A nanobody against the nucleoside diphosphate kinase regulator

This site on the nucleoside diphosphate kinase regulator of Gammaproteobacteria poses a mixed chemical problem. Aromatic and aliphatic side chains, mostly on strands, lie beside a polar loop containing serines and an aspartate, so a binder must cover greasy surface without leaving polar groups unpartnered. All structures and binding outcomes here are predicted, not measured.

Target sequence: MNLEPEIFICETDYDQLNSFLSRQASNQDIHLLMAELDRAEIIPTNEMPDNVVRMYSEVTFTVSTTGKTFSAQLVYPNEVSSRDTISILSPVGSALLGLSVGQSIEWPLSIDRRTLVKIENVNNSHIDK

Starting nanobody, the first incumbent: QVQLVESGGGLVQAGGSLRLSCAASGFTDDIVFVHWYRQAPGKEREWVAAILIIFGVKHYADSVKGRFTISRDNAKNTVYLQMNSLKPEDTAVYYCNVRVALDNGGTEDYWGQGTQVTVSS

Predicted complex (target, then binder):
């Protein structure tokens, strides 16, 4: 039936991401993010579950092949910094938006090896509603 | 015991290039992020670039975008900073910072001793 994970995006993020995309130069690669926005279920910001990846979420990942975890914050490209961040325009950044705790993405480690990266935790406590 | 060794610094004329290396050894935990920082005399430490190892995501400070490239050689457990079109403003001690994932879900930072880069005008 549906082979891709369900994703949810709050109205605030949807509006801000569309505004951001409308300002990108024609030579920016925005196709992955646009595709994620097209398939997302848009919900009111005040109804957004706490366990869903939003812009500025701090996301904790578990890599299935090693069992190790790490965290990074999802940000806009001009906000990448010394903090452990992932740009929304990166392939992994676009894939994370709207996923929930417990969902996984499949990621290539090499040409013939893949791993599952599970969303172990999402911390949204620092994000205004 | 863990060790981080930066190398590749030196004296170069403006417009020139250098390649810095950060060789990591003795790590039993997974390296997640590698950052490059720099510190010029009398200035605060400045973030330069990062690589998120598993995803291959690379980030750069605005001041170095288009001139610096971060990369990794997995076989040698070494991260590189290729610095092109160097300017006198790039003169600094460059530090490698490695963040590792711990079994308990936290991270831990390790710092190298630094390598001096001097760009003459």
């Amino acid at each position: 039936m549906n082979l891709e994970p369900e994703i949810f995006i709050c109205e605030t993020d949807y509006d801000q991401l569309n505004s951001f995309l409308s300002r990108q130069a024609s030579n920016q690669d925005i196709h992955l993010l646009m595709a994620e926005l097209d398939r997302a279920e848009i919900i009111p910001t005040n109804e957004m579950p706490d366990n869903v990846v939003r812009m500025y979420s701090e996301v904790t990942f578990t890599v299935s092949t090693t069992g190790k975890t790490f965290s990074a914050q999802l940000v806009y490209p001009n906000e990448v910094s010394s903090r452990d961040t992932i740009s929304i325009l990166s392939p992994v950044g676009s894939a994370l938006l709207g996923l929930s705790v417990g969902q996984s993405i499949e990621w290539p480690l090499s040409i013939d090896r893949r791993t599952l990266v599970k969303i172990e935790n999402v911390n949204n406590s620092h994000i205004d509603k | 015991q863990v060790q981080l060794v930066e190398s590749g610094g030196g004296l170069v004329q403006a417009g020139g290039s250098l390649r810095l290396s950060c060789a990591a050894s003795g790590f039993t935990d997974d390296i997640v992020f590698v950052h490059w920082y720099r510190q010029a005399p009398g200035k605060e430490r400045e973030w330069v670039a990062a690589i998120l190892i598993i995803f291959g995501v690379k980030h750069y400070a605005d001041s170095v975008k288009g001139r610096f490239t971060i990369s990794r050689d997995n076989a040698k457990n070494t991260v590189y900073l290729q610095m092109n079109s160097l300017k006198p403003e790039d003169t600094a001690v460059y530090y490698c910072n490695v963040r590792v994932a711990l079994d308990n879900g936290g991270t831990e930072d390790y710092w190298g001793q630094g390598t001096q880069v001097t760009v003459s005008s």

Numbering runs sequentially along each chain, not by an antibody scheme. All substitutions are in the binder.

The first design, H59S, changes a CDR2 histidine that lies against the target's Val80, Ile86 and Ser87 and hydrogen-bonds to the Thr85 backbone. Computed binding goes up, and this design becomes the incumbent. Serine keeps only the Val80 contact, so the contacts do not explain the gain.

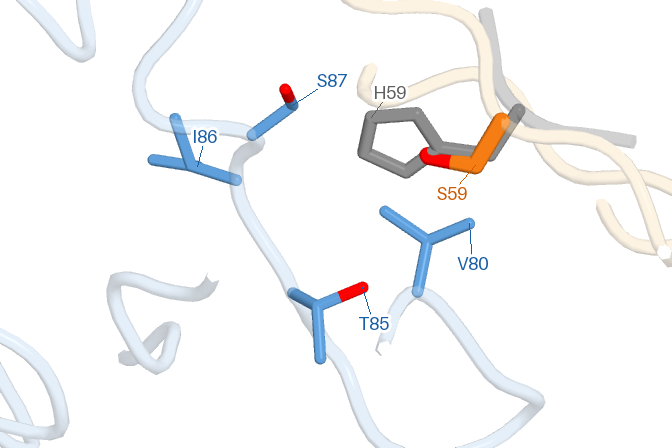
H59S beside the target's Val80, Thr85, Ile86 and Ser87, with the old side chain gray, the new one orange and target residues blue. Here and below, any dashes link polar atoms that lie close in one sampled model; only those that persist from model to model count as bonds in the text.

V32M lengthens a CDR1 valine that rests on the target's Phe70. It is predicted to impair binding severely and is dropped. Methionine reaches the target's Ser71 as well, but binder Leu52 and Ile54 lose Phe70, and binder Asp30 loses its hydrogen bond to the target's Thr66. The longer chain probably displaces its neighbors.

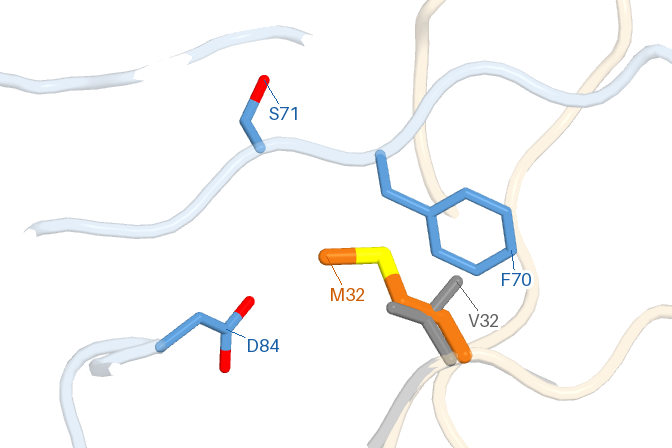
V32M with the target's Phe70, Ser71 and Asp84.

V32Y/L52K/I54Q replaces three binder residues touching the target's Phe70; Leu52 also meets its Ile86, and Ile54 its Val63. The design is expected to be a much weaker binder, with no reliable placement on the target. Charged and polar groups plausibly suit this greasy patch poorly, though the bulky tyrosine could also be responsible.

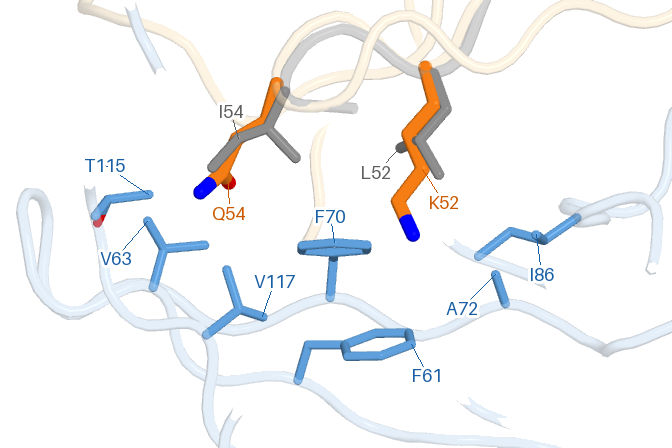
I54Q and L52K laid onto the earlier pose, near the target's Val63, Phe70 and Ile86.

R99F exchanges the CDR3 arginine that forms a salt bridge with the target's Asp84. Computed binding falls sharply, and the model cannot settle on a pose. Phenylalanine offers a carboxylate neither charge nor hydrogen bonds, which likely accounts for the loss.

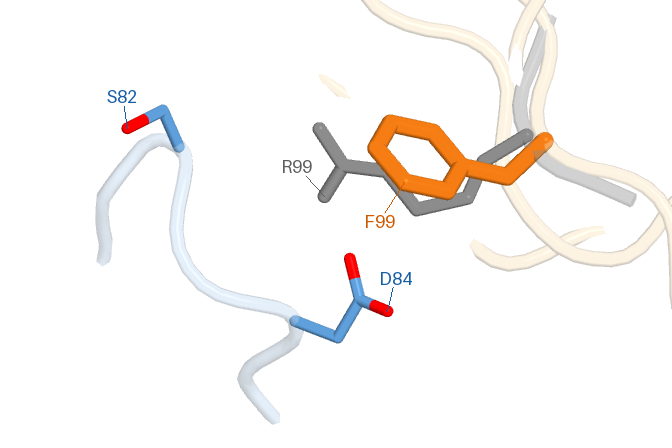
R99F laid onto the earlier pose, beside the target's Ser82 and Asp84.

V32M/F33K/H35L alters binder residues that contact the target's Phe70, Asp84 and Ser82, respectively. It is predicted to bind far worse, and its position is uncertain. Since V32M is damaging alone, little can be learned about the other two substitutions.

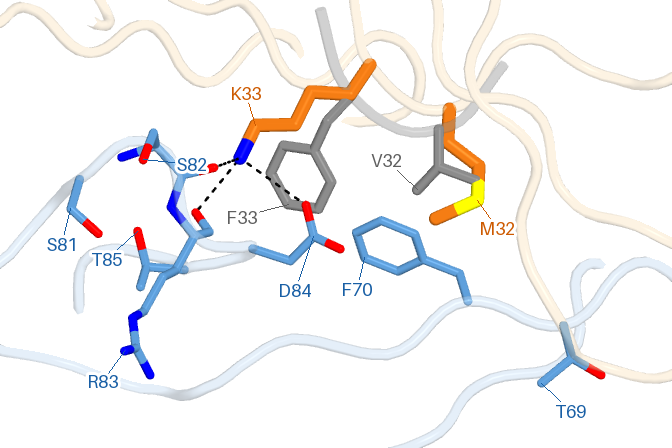
F33K and V32M near the target's Phe70, Ser82 and Asp84.

V32M/H35S/F55R again changes the residues on the target's Phe70 and Ser82, along with CDR2 Phe55, which nestles among the target's Phe70, Ile86, Val92, Ile105, Trp107 and Val117. Computed binding goes down steeply, and no dependable pose emerges. Burying arginine in that hydrophobic cluster should be costly, but V32M again confounds the reading.

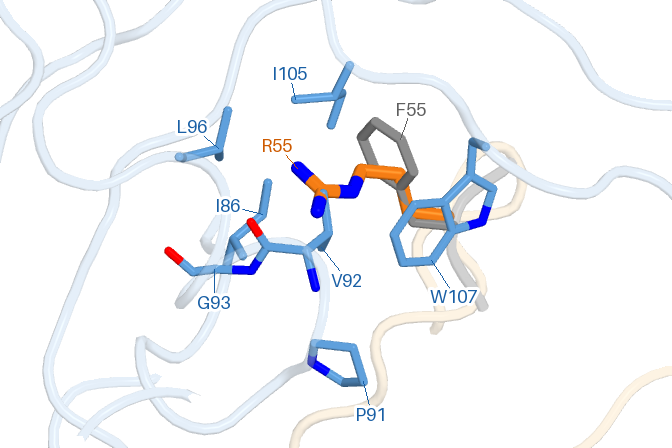
F55R laid onto the earlier pose, near the target's Ile86, Val92, Ile105 and Trp107.

F55M changes only the phenylalanine in that cluster. The result is expected to be a much weaker binder. Methionine retains the target's Phe70, Val92, Trp107 and Val117 and adds a backbone hydrogen bond to Trp107, but loses Ile86 and Ile105. Hydrophobicity alone seems insufficient: a broad, rigid ring probably fills the space better than a flexible chain.

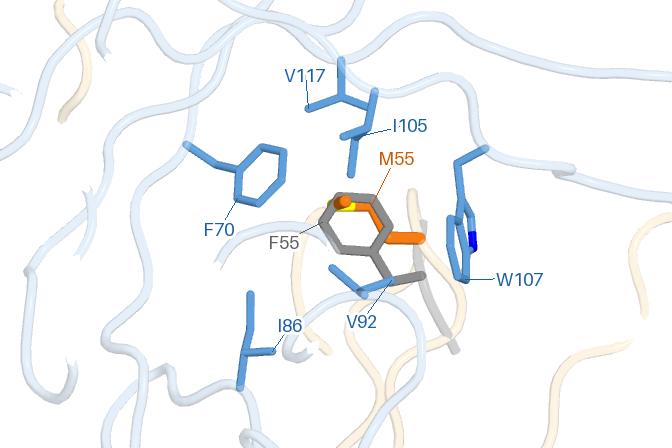
F55M among the target's Phe70, Ile86, Val92, Ile105, Trp107 and Val117.

I54F puts a ring in place of the CDR2 isoleucine that touches the target's Val63 and Phe70. This substitution is predicted to impair binding greatly, leaving no trustworthy pose. The side chain remains hydrophobic, so size or shape is the likely problem.

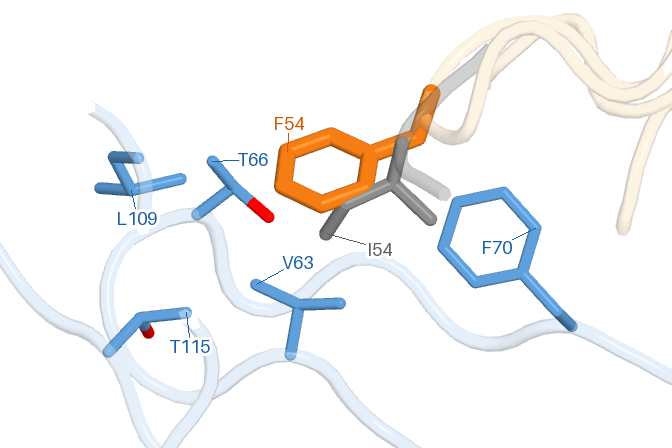
I54F near the target's Val63, Thr66, Phe70, Leu109 and Thr115.

T28I/D29F/N104D changes two CDR1 residues and one in CDR3. Binder Asp29 only grazes the target's Lys68, while Thr28 and Asn104 make no lasting contact. The design is predicted to bind better and takes over as incumbent. Ile28 now leans on the target's Lys68, Phe29 and Asp104 hold no stable contact, and binder Asp30 lets go of the target's Thr66 and Lys68. Isoleucine against the lysine's hydrocarbon stem may help, but no substitution is tested separately.

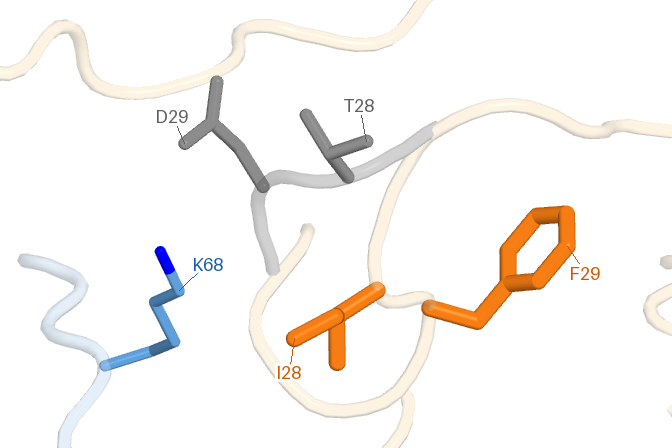
T28I and D29F near the target's Lys68, with the old binder laid onto the new pose.

R99G removes the side chain that pairs with the target's Asp84 and hydrogen-bonds to its Ser82 backbone. Computed binding drops a long way. Glycine makes no persistent contact, and the binder shifts on the target. With both a bulky and a minimal replacement faring badly, the arginine's polar interactions appear to anchor the pose.

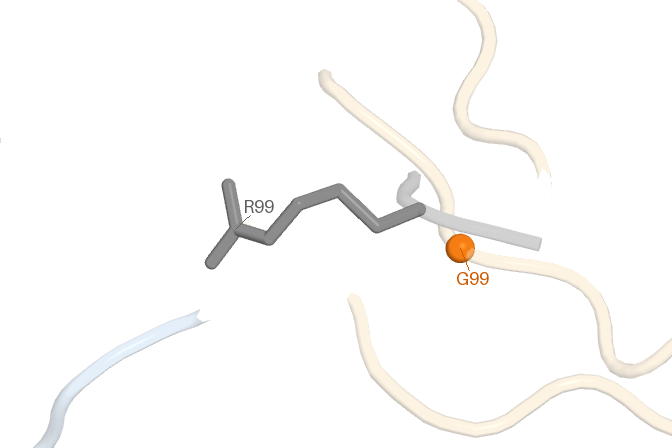
R99G with the old binder laid onto the new pose and no target residue close enough to draw.

A101P replaces a CDR3 alanine that just brushes the target's Thr69. It is predicted to improve binding and is carried into the incumbent. Proline sits against the target's Phe70. Its ring offers a compact nonpolar face and may also stiffen the loop.

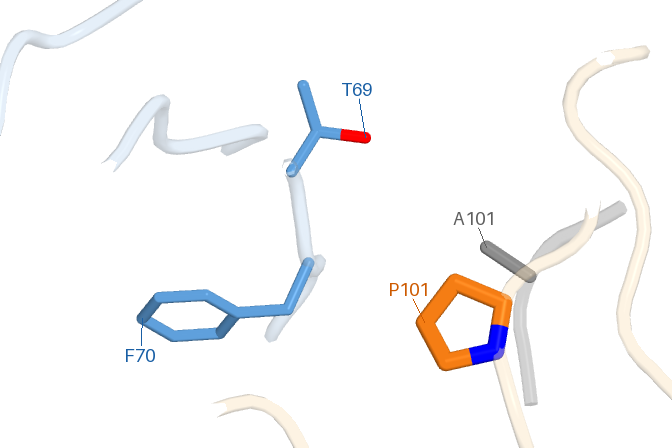
A101P beside the target's Thr69 and Phe70.

F33R/F55L/G56D changes binder Phe33, which covers the target's Ala72, Asp84 and Thr85, Phe55 in the hydrophobic cluster, and Gly56, which has no regular partner. This design is expected to be a far weaker binder. Arg33 gains a salt bridge to the target's Asp84 and a hydrogen bond to its Ser71 backbone, while Asp56 stays unengaged. Leu55 keeps the target's Val92 and Trp107 but trades the rest of the cluster for Phe61 and Val63, and several neighboring contacts disappear. Losing the ring is a plausible cause, given F55M, though it is not isolated here.

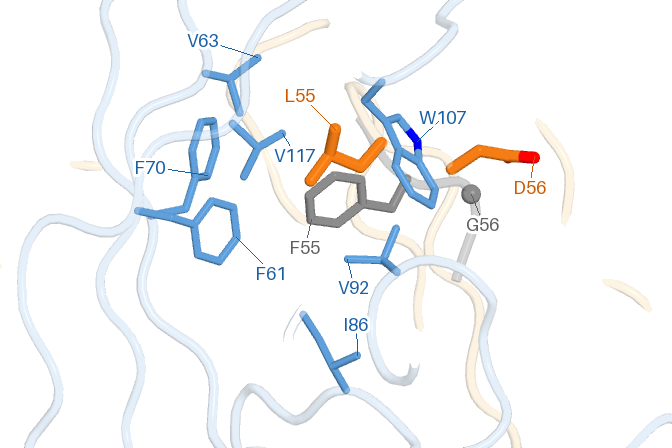
F55L and G56D near the target's Phe61, Val63, Phe70, Val92 and Trp107.

F33Y/H35Q/R99Q alters the binder residues gathered around the target's Asp84: Phe33 lies on it, His35 hydrogen-bonds to it and Arg99 pairs with its charge. The latter two also contact the target's Ser82. The design is predicted to bind much worse and cannot be placed with confidence. Loss of the arginine might suffice, so the other substitutions cannot be judged.

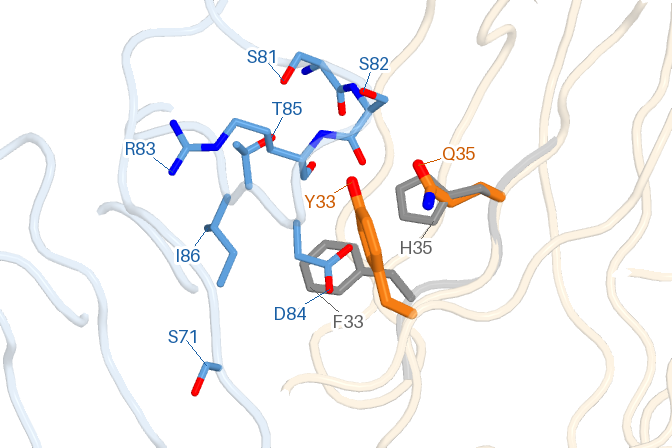
F33Y and H35Q laid onto the earlier pose, near the target's Ser82, Asp84 and Thr85.

P101L swaps out the proline resting on the target's Phe70. Computed binding goes down, and proline stays. Leucine only skims the target's Thr69 and Phe70, and binder Arg99 loses its hydrogen bond to the target's Ser82 backbone. Since proline outperforms both alanine and leucine, its advantage probably lies in loop shape more than in greasiness.

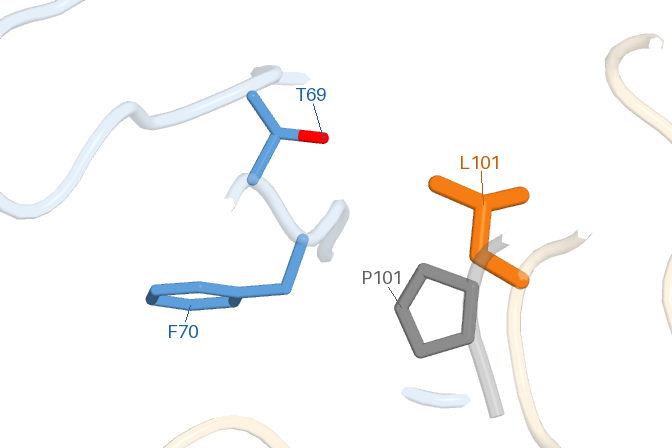
P101L beside the target's Thr69 and Phe70.

G56N/V57N changes two CDR2 residues: Gly56, without a lasting contact, and Val57, which touches the target's Ser90. The pair is predicted to improve binding and joins the incumbent. Asn57 hydrogen-bonds to the target's Ser90 and lies against its Ile86 and Val92. Asn56 finds no partner, and binder Ile54 loses a backbone hydrogen bond to the target's Trp107. An amide seems well suited to the cluster's polar rim, although either asparagine could contribute.

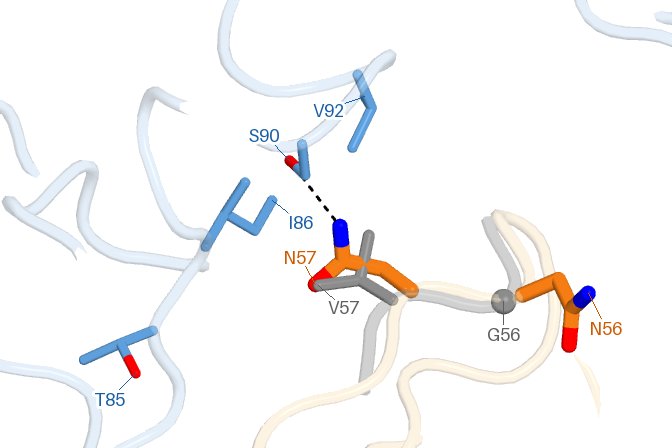
V57N and G56N near the target's Thr85, Ile86, Ser90 and Val92.

The best design overall thus carries T28I/D29F/G56N/V57N/H59S/A101P/N104D. Its interface is modelled with confidence, and it is expected to be a much stronger binder than the starting nanobody.

Final sequence: QVQLVESGGGLVQAGGSLRLSCAASGFIFDIVFVHWYRQAPGKEREWVAAILIIFNNKSYADSVKGRFTISRDNAKNTVYLQMNSLKPEDTAVYYCNVRVPLDDGGTEDYWGQGTQVTVSS

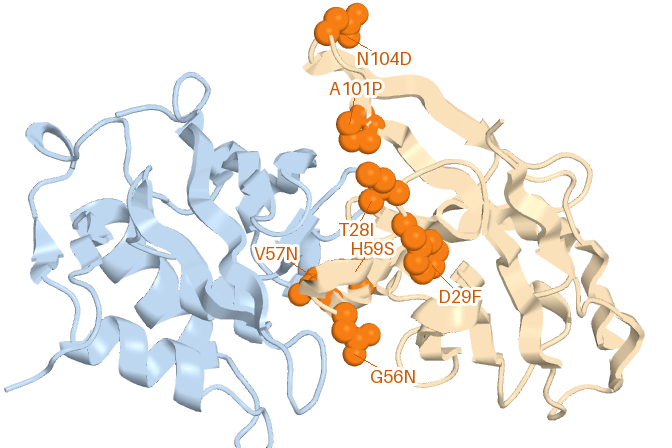
The final complex, with the target pale blue, the binder pale orange and side chains that differ from the start shown as orange spheres.

For this target, the predictions favor two anchors: an aromatic ring at binder position 55, against the target's Phe70, Val92, Trp107 and Val117, and arginine at 99, engaging the target's Asp84 and Ser82 backbone. Near the target's Phe70, they favor modest aliphatic side chains, as in binder Val32, Leu52 and Ile54. Binder Phe33, His35, Tyr37 and Trp47 cover the target's loop from Val80 to Asp84, but none is tested alone.

Around these anchors, the predictions favor serine at binder position 59 and proline at 101 and, with less certain credit, isoleucine at 28 and asparagine at 57. They argue against extra bulk at 32 or 54, against replacing the ring at 55 even with another hydrophobe, and against giving up the charge at 99.